# Side-chain swaps in a minibinder against a Vibrionaceae ABM domain-containing protein

The starting design was a 93-residue minibinder that rested its third and fourth helices against an ABM domain-containing protein from Vibrionaceae.

Target: MLSVVAFITPKSEFYAECKQKAEGILTATRGEAGCLRFELYENKAKDQLILVENWVDQAALDEHYSQPYITPIFEFYKTALTQEPQIHKMINVEG

Starting binder: NNVDESNLSMKEKIRLFVEKEGDGVLSELLQEVERKDLSEKILTDFYGKAQGLIKAKRKLKKAKKKGASKKEIKRLERMIEYAEEYLRNLVNQ

Here is the predicted structure of the unmutated complex.
């Protein structure tokens, strides 16, 4: 099992569109057999988007990144974010 | 003409998909999907995961025919088990 948290920090003028694009992939992503959790959050200031994810393994996450509905979002994010997405693979300290 | 699948309720879409695919686990869960008053969000997630389950089962069948490694076969079997559990949990919300 692979646990991931991703931080997406849009430029202010692109926040709404970044959020809408992330919302647009929720159903398709959750339908992937290797997806165990995929939840989108925003912070209270509404200037950062946060994805909390669980995947069966690295191969399942790689398959997700290869999906045709994901590629355009990463292309858009190259110009719409203040920095690259901050993606953290995590290990539960209790195992 | 909007009388095709675009006019069907989510429960009707799920029923048609499950009947077309004939999967034993999905057929069992369909009874609960039709009996219970599940939210549109749950039904939408069920439909998507059911499609993902069938894709994973097709991958497993192809992998076995190609003589894939035991490691790859076990990986696909584990994905199928997780997808089936996910579907059971949606129905039991």
């Amino acid at each position: 099992m692979l646990s991931v948290v991703a931080f997406i920090t849009p430029k202010s003028e692109f926040y709404a569109e970044c959020k809408q694009k992330a919302e647009g992939i929720l159903t398709a992503t959750r339908g992937e057999a290797g997806c165990l959790r995929f939840e989108l959050y925003e912070n209270k200031a509404k200037d950062q988007l946060i994805l909390v994810e669980n995947w069966v393994d690295q191969a399942a996450l790689d398959e997700h990144y290869s999906q045709p509905y994901i590629t355009p979002i990463f292309e858009f994010y190259k110009t719409a974010l203040t920095q690259e997405p901050q993606i953290h693979k995590m290990i539960n300290v209790e195992g | 003409n909007n009388v095709d699948e675009s006019n069907l309720s989510m429960k009707e879409k799920i029923r048609l998909f499950v009947e077309k695919e004939g999967d034993g686990v999905l057929s069992e869960l369909l009874q609960e999907v039709e009996r219970k008053d599940l939210s549109e969000k749950i039904l939408t997630d069920f439909y998507g995961k059911a499609q993902g389950l069938i894709k994973a089962k097709r991958k497993l069948k192809k992998a076995k025919k190609k003589g894939a490694s035991k490691k790859e076969i076990k990986r696909l079997e584990r994905m199928i088990e997780y997808a089936e559990e996910y579907l059971r949990n949606l129905v039991n919300q």

All structures and effects here come from structure prediction, not measurement, and real binding may differ.

From the binder's helix 3, K49 hydrogen-bonded to the backbone of target R30, E32 and C35, K59 formed a salt bridge with target E63, and K41 sat near the like-charged target R30. From helix 4, R75 paired with target D57 and E63, M79 lay against target A33 and V56, and Y82 covered target L36 and V56. Each swap was made in the binder, on the best design so far.

## Trial 1: K66→S

K66→S was predicted to leave binding about the same. Neither lysine nor serine at this helix 3 position made lasting contact with the target, and the swap was not kept.

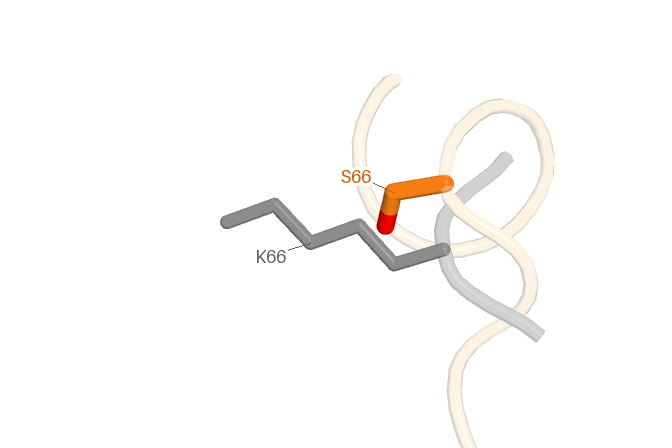
K66→S, with the old side chain gray and the new one orange; target residues, blue in these close-ups, are too distant to appear. The close-ups each come from a single predicted structure, whose polar contacts are dashed; the text follows the consensus of the predictions, so the two can differ.

## Trial 2: K41→E

Predicted binding hardly moved with K41→E. The like-charge encounter with target R30 disappeared, but the glutamate found no steady partner. Elsewhere, binder D45 formed a salt bridge with R30, and binder R75 and Y86 reached target A59 and L36, respectively. These gains brought no clear benefit, so K41 stayed.

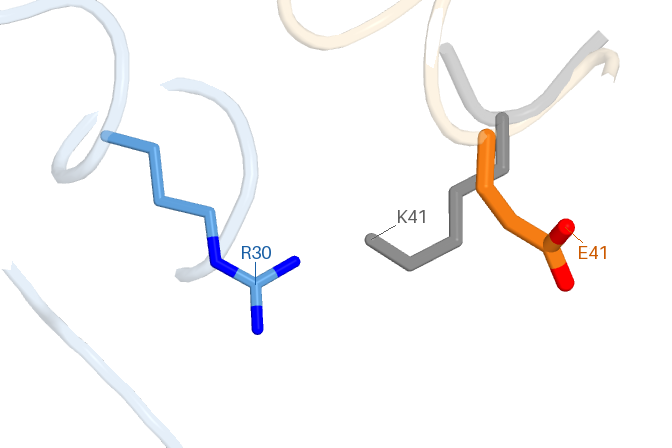
K41→E beside target R30.

## Trial 3: K59→I

K59→I was predicted to diminish binding sharply. The lysine had paired with target E63, and with isoleucine the binder could no longer be placed reliably. A short hydrocarbon branch cannot complement a carboxylate, so the lost salt bridge was the likely cause.

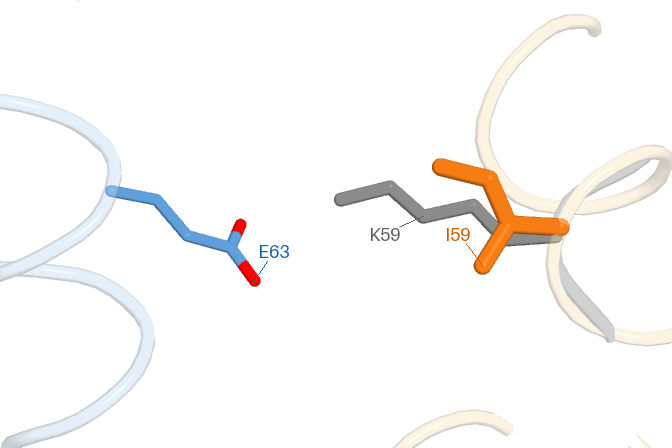
K59→I laid onto the earlier pose, with target E63.

## Trial 4: R78→F

R78→F was also predicted to diminish binding. In helix 4, the arginine had no steady target contact, whereas the phenylalanine settled against target V56 and the pose shifted. Binder D45 paired with target R30 but approached the like-charged target E39, and binder Y47 met target T27. Binder K41 left R30, and K49 lost its backbone hydrogen bonds to R30 and E32. The new hydrophobic contact seems to have cost more than it returned.

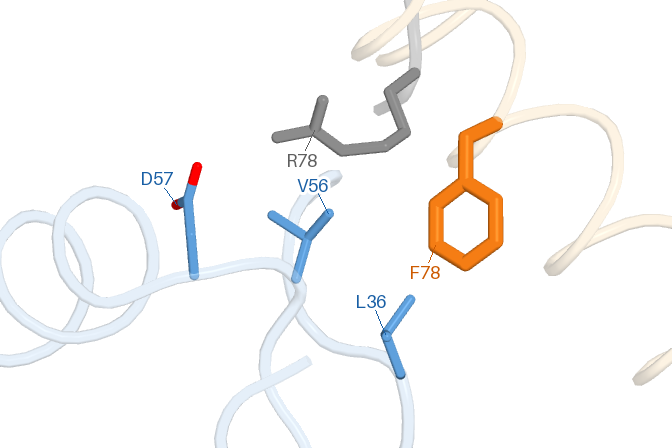
R78→F with target L36, V56 and D57.

## Trial 5: G48→R

No appreciable change in binding was predicted for G48→R. The helix 3 glycine had only grazed target G31, while the arginine reached target T27, and binder M79 traded target V56 for G34. There was evidently room for a long side chain, but the swap was not retained.

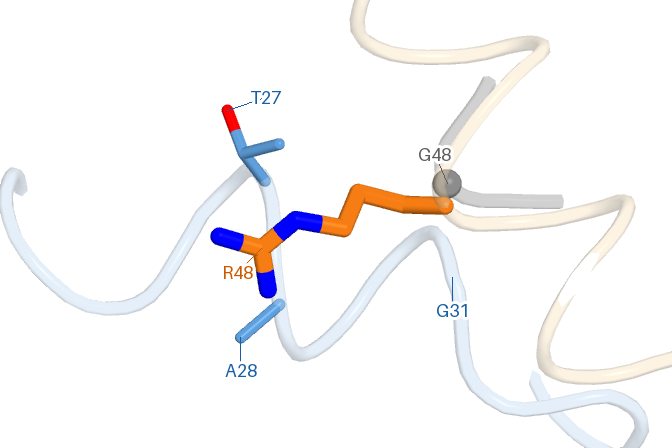
G48→R with target T27, A28 and G31.

## Trial 6: N7→G

N7→G came out neutral for predicted binding. This binder loop position had no persistent target contact before or after, and the asparagine remained.

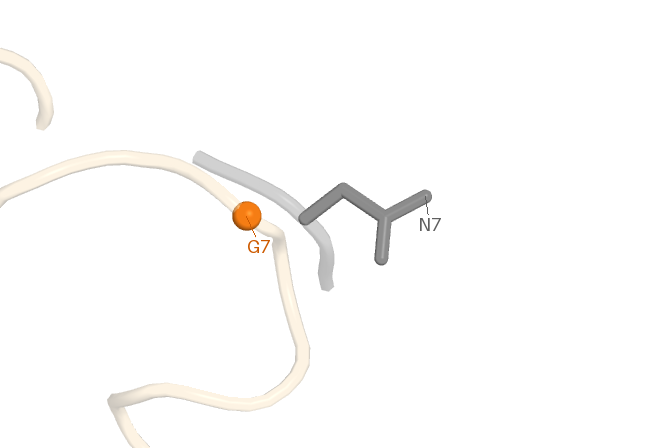
N7→G, with no target residue near enough to draw.

## Trial 7: Y82→F

With Y82→F, predicted binding was essentially unchanged. Phenylalanine covered target L36 and V56 just as tyrosine had, suggesting that the hydroxyl added little. The starting design remained the best so far.

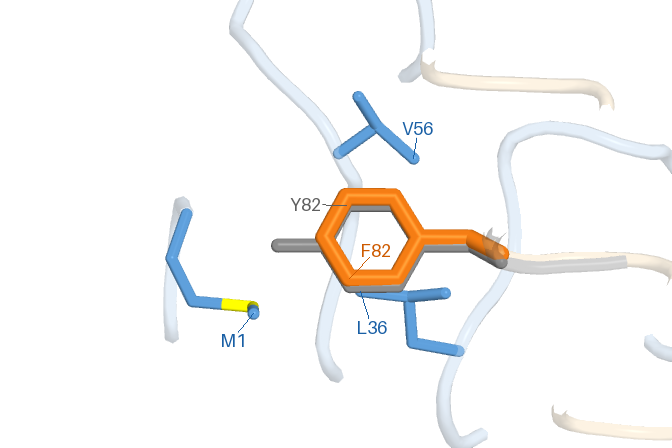
Y82→F with target M1, L36 and V56.

## Trial 8: K49→E

K49→E was predicted to diminish binding severely. The lysine's hydrogen bonds to the backbone of target R30, E32 and C35 gave way to a complex with no dependable arrangement. An ammonium group can donate hydrogen bonds to backbone carbonyls, whereas a carboxylate cannot and would probably be repelled.

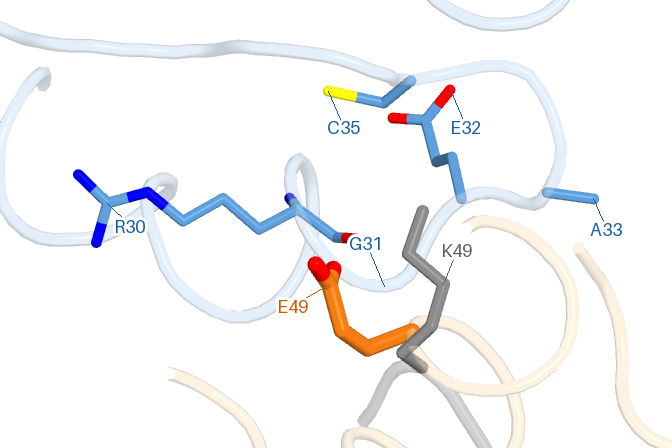
K49→E with target R30, G31, E32, A33 and C35.

## Trial 9: K20→E

The charge reversal K20→E made little difference to predicted binding and was set aside. Neither residue engaged the target from helix 1. At the interface, binder M79 picked up target G34 and binder R75 lost its salt bridge to target E63, which hinted that this pairing was dispensable.

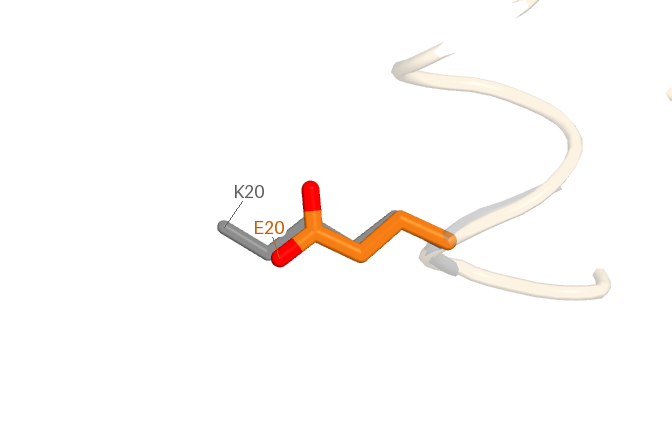
K20→E, with no target residue close enough to show.

## Trial 10: Y82→E

A steep drop in predicted binding followed Y82→E. Glutamate still touched target L36 but lost V56. Since phenylalanine had been tolerated, this nonpolar patch probably needed the ring's broad hydrophobic surface and was a poor home for a charge.

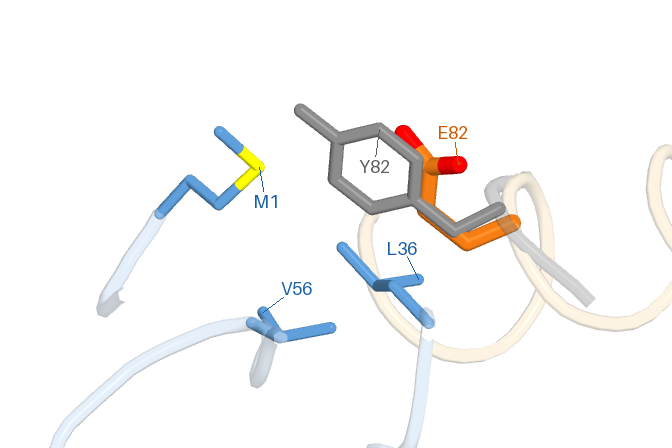
Y82→E with target M1, L36 and V56.

## Trial 11: D45→E

D45→E was predicted to boost binding, and the variant became the best design so far. The helix 3 aspartate had only skimmed target R30, while glutamate lay against it, and binder M79 added target G34. The extra methylene plausibly gave better reach with a charge suited to arginine, although the modelled contact was packing rather than a salt bridge.

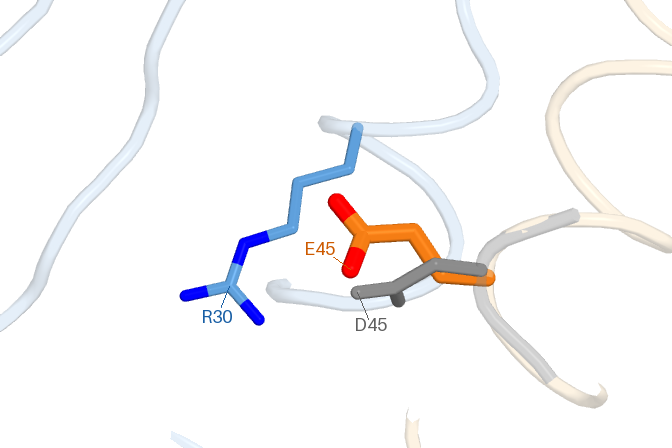
D45→E beside target R30.

## Trial 12: G52→I

Made with E45 in place, G52→I was predicted to diminish binding drastically. The helix 3 glycine had been in faint contact with target G31 and A33, and isoleucine left the binder without a convincing placement. Most likely the helix passed too close to the target loop to admit a bulky, branched side chain.

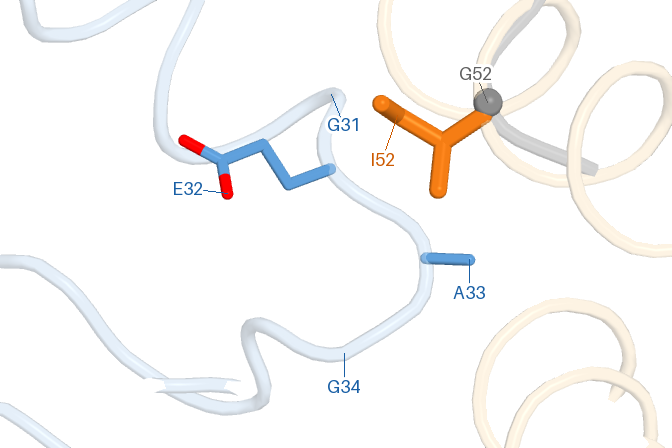
G52→I laid onto the earlier pose, with target G31, E32, A33 and G34.

## Trial 13: G48→A

A boost in binding was predicted for G48→A, which joined E45 in the best design so far. Glycine had brushed target G31, alanine lightly touched both T27 and G31, and binder Y86 gained target L36. Such light contacts do not fully explain the result. Alanine may have steadied the helix and filled a small gap without the flexibility and charge of the arginine tried earlier.

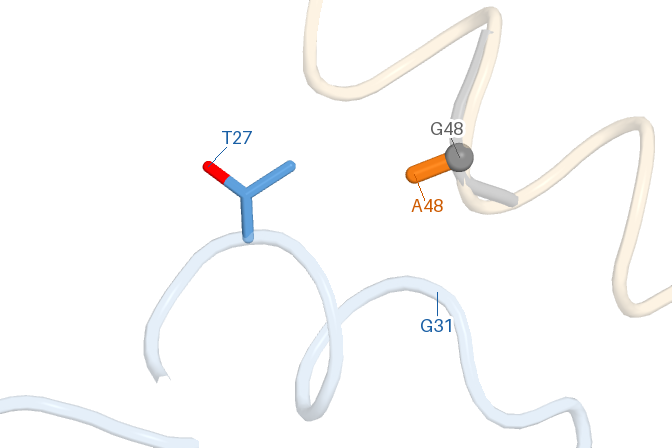
G48→A with target T27 and G31.

## Trial 14: E45→K

E45→K was predicted to diminish binding, so glutamate stayed. Lysine also lay against target R30, but brought positive charge close to it. Binder M79 regained target V56, while binder K49, A83 and Y86 lost their packing with target G31, A33 and L36, respectively. Taken with the aspartate result, this suggested that both length and charge mattered.

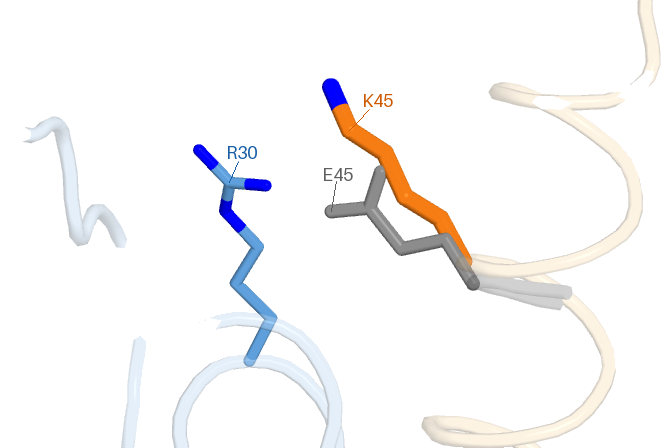
E45→K beside target R30.

## Trial 15: K49→Q

K49→Q was predicted to diminish binding greatly. The lysine had been bonded to the backbone of target R30, E32 and C35 and nestled against G31, and glutamine yielded no trustworthy pose. Its amide can donate hydrogen bonds, but apparently could not replace lysine's reach and positive charge.

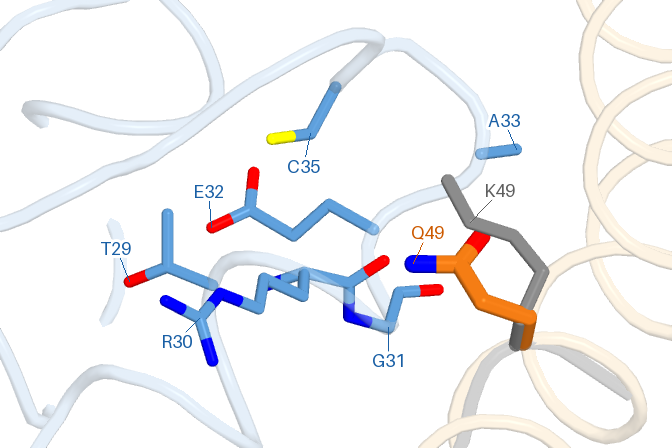
K49→Q laid onto the earlier pose, with target T29, R30, G31, E32, A33 and C35.

## Trial 16: K49→E

Repeated with E45 and A48 present, K49→E again brought a large predicted loss of binding. Where lysine had held the target loop's backbone and touched G31, glutamate gave no reliable complex. The two retained swaps did not compensate.

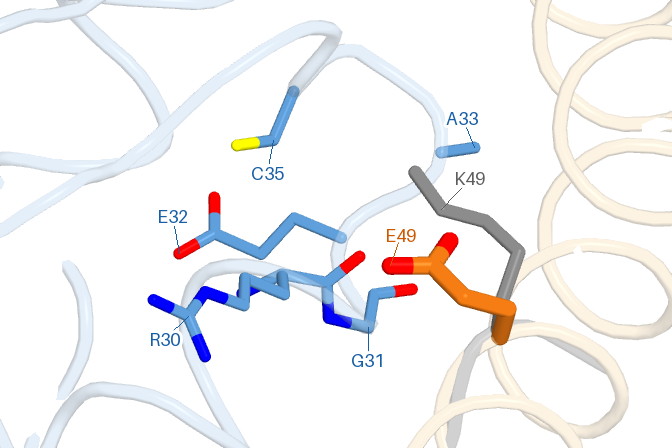
K49→E laid onto the earlier pose, with target R30, G31, E32, A33 and C35.

## The final design and what the target wants

The best design overall carried D45→E and G48→A. Its interface was modelled with confidence, and it was predicted to bind far better than the start.

Final binder: NNVDESNLSMKEKIRLFVEKEGDGVLSELLQEVERKDLSEKILTEFYAKAQGLIKAKRKLKKAKKKGASKKEIKRLERMIEYAEEYLRNLVNQ

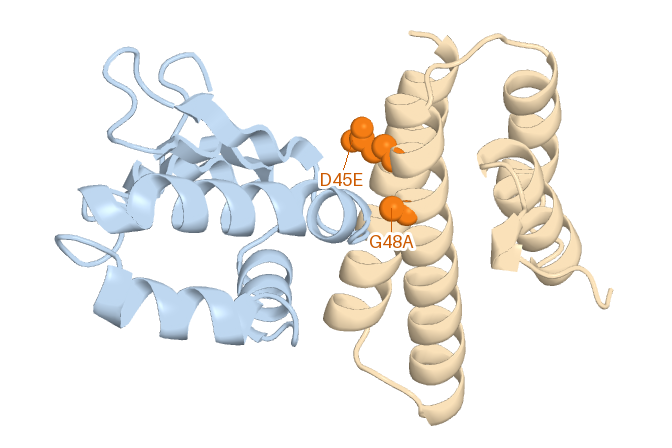
The final complex, with the target pale blue, the binder pale orange and the changed side chains as orange spheres.

On the binder's helix 3, the predictions favor lysine at 49 for the backbone of target R30, E32 and C35, and lysine at 59 for target E63. They favor glutamate at 45 against target R30, alanine at 48 beside target T27 and G31, and glycine at 52, where only isoleucine was tried in its place.

On helix 4, they favor an aromatic ring at 82, tyrosine or phenylalanine, over target L36 and V56. Binder R75 (with target D57 and A59), M79 (A33 and G34), A83 (A33) and Y86 (L36) completed the interface, but were never swapped.

The predictions argue against glutamine or glutamate at binder position 49, positive charge at 45, bulk at 52, a hydrophobic replacement at 59, an acid at 82, and a phenylalanine at 78 that shifts the pose. Swaps away from the interface offered no predicted gain.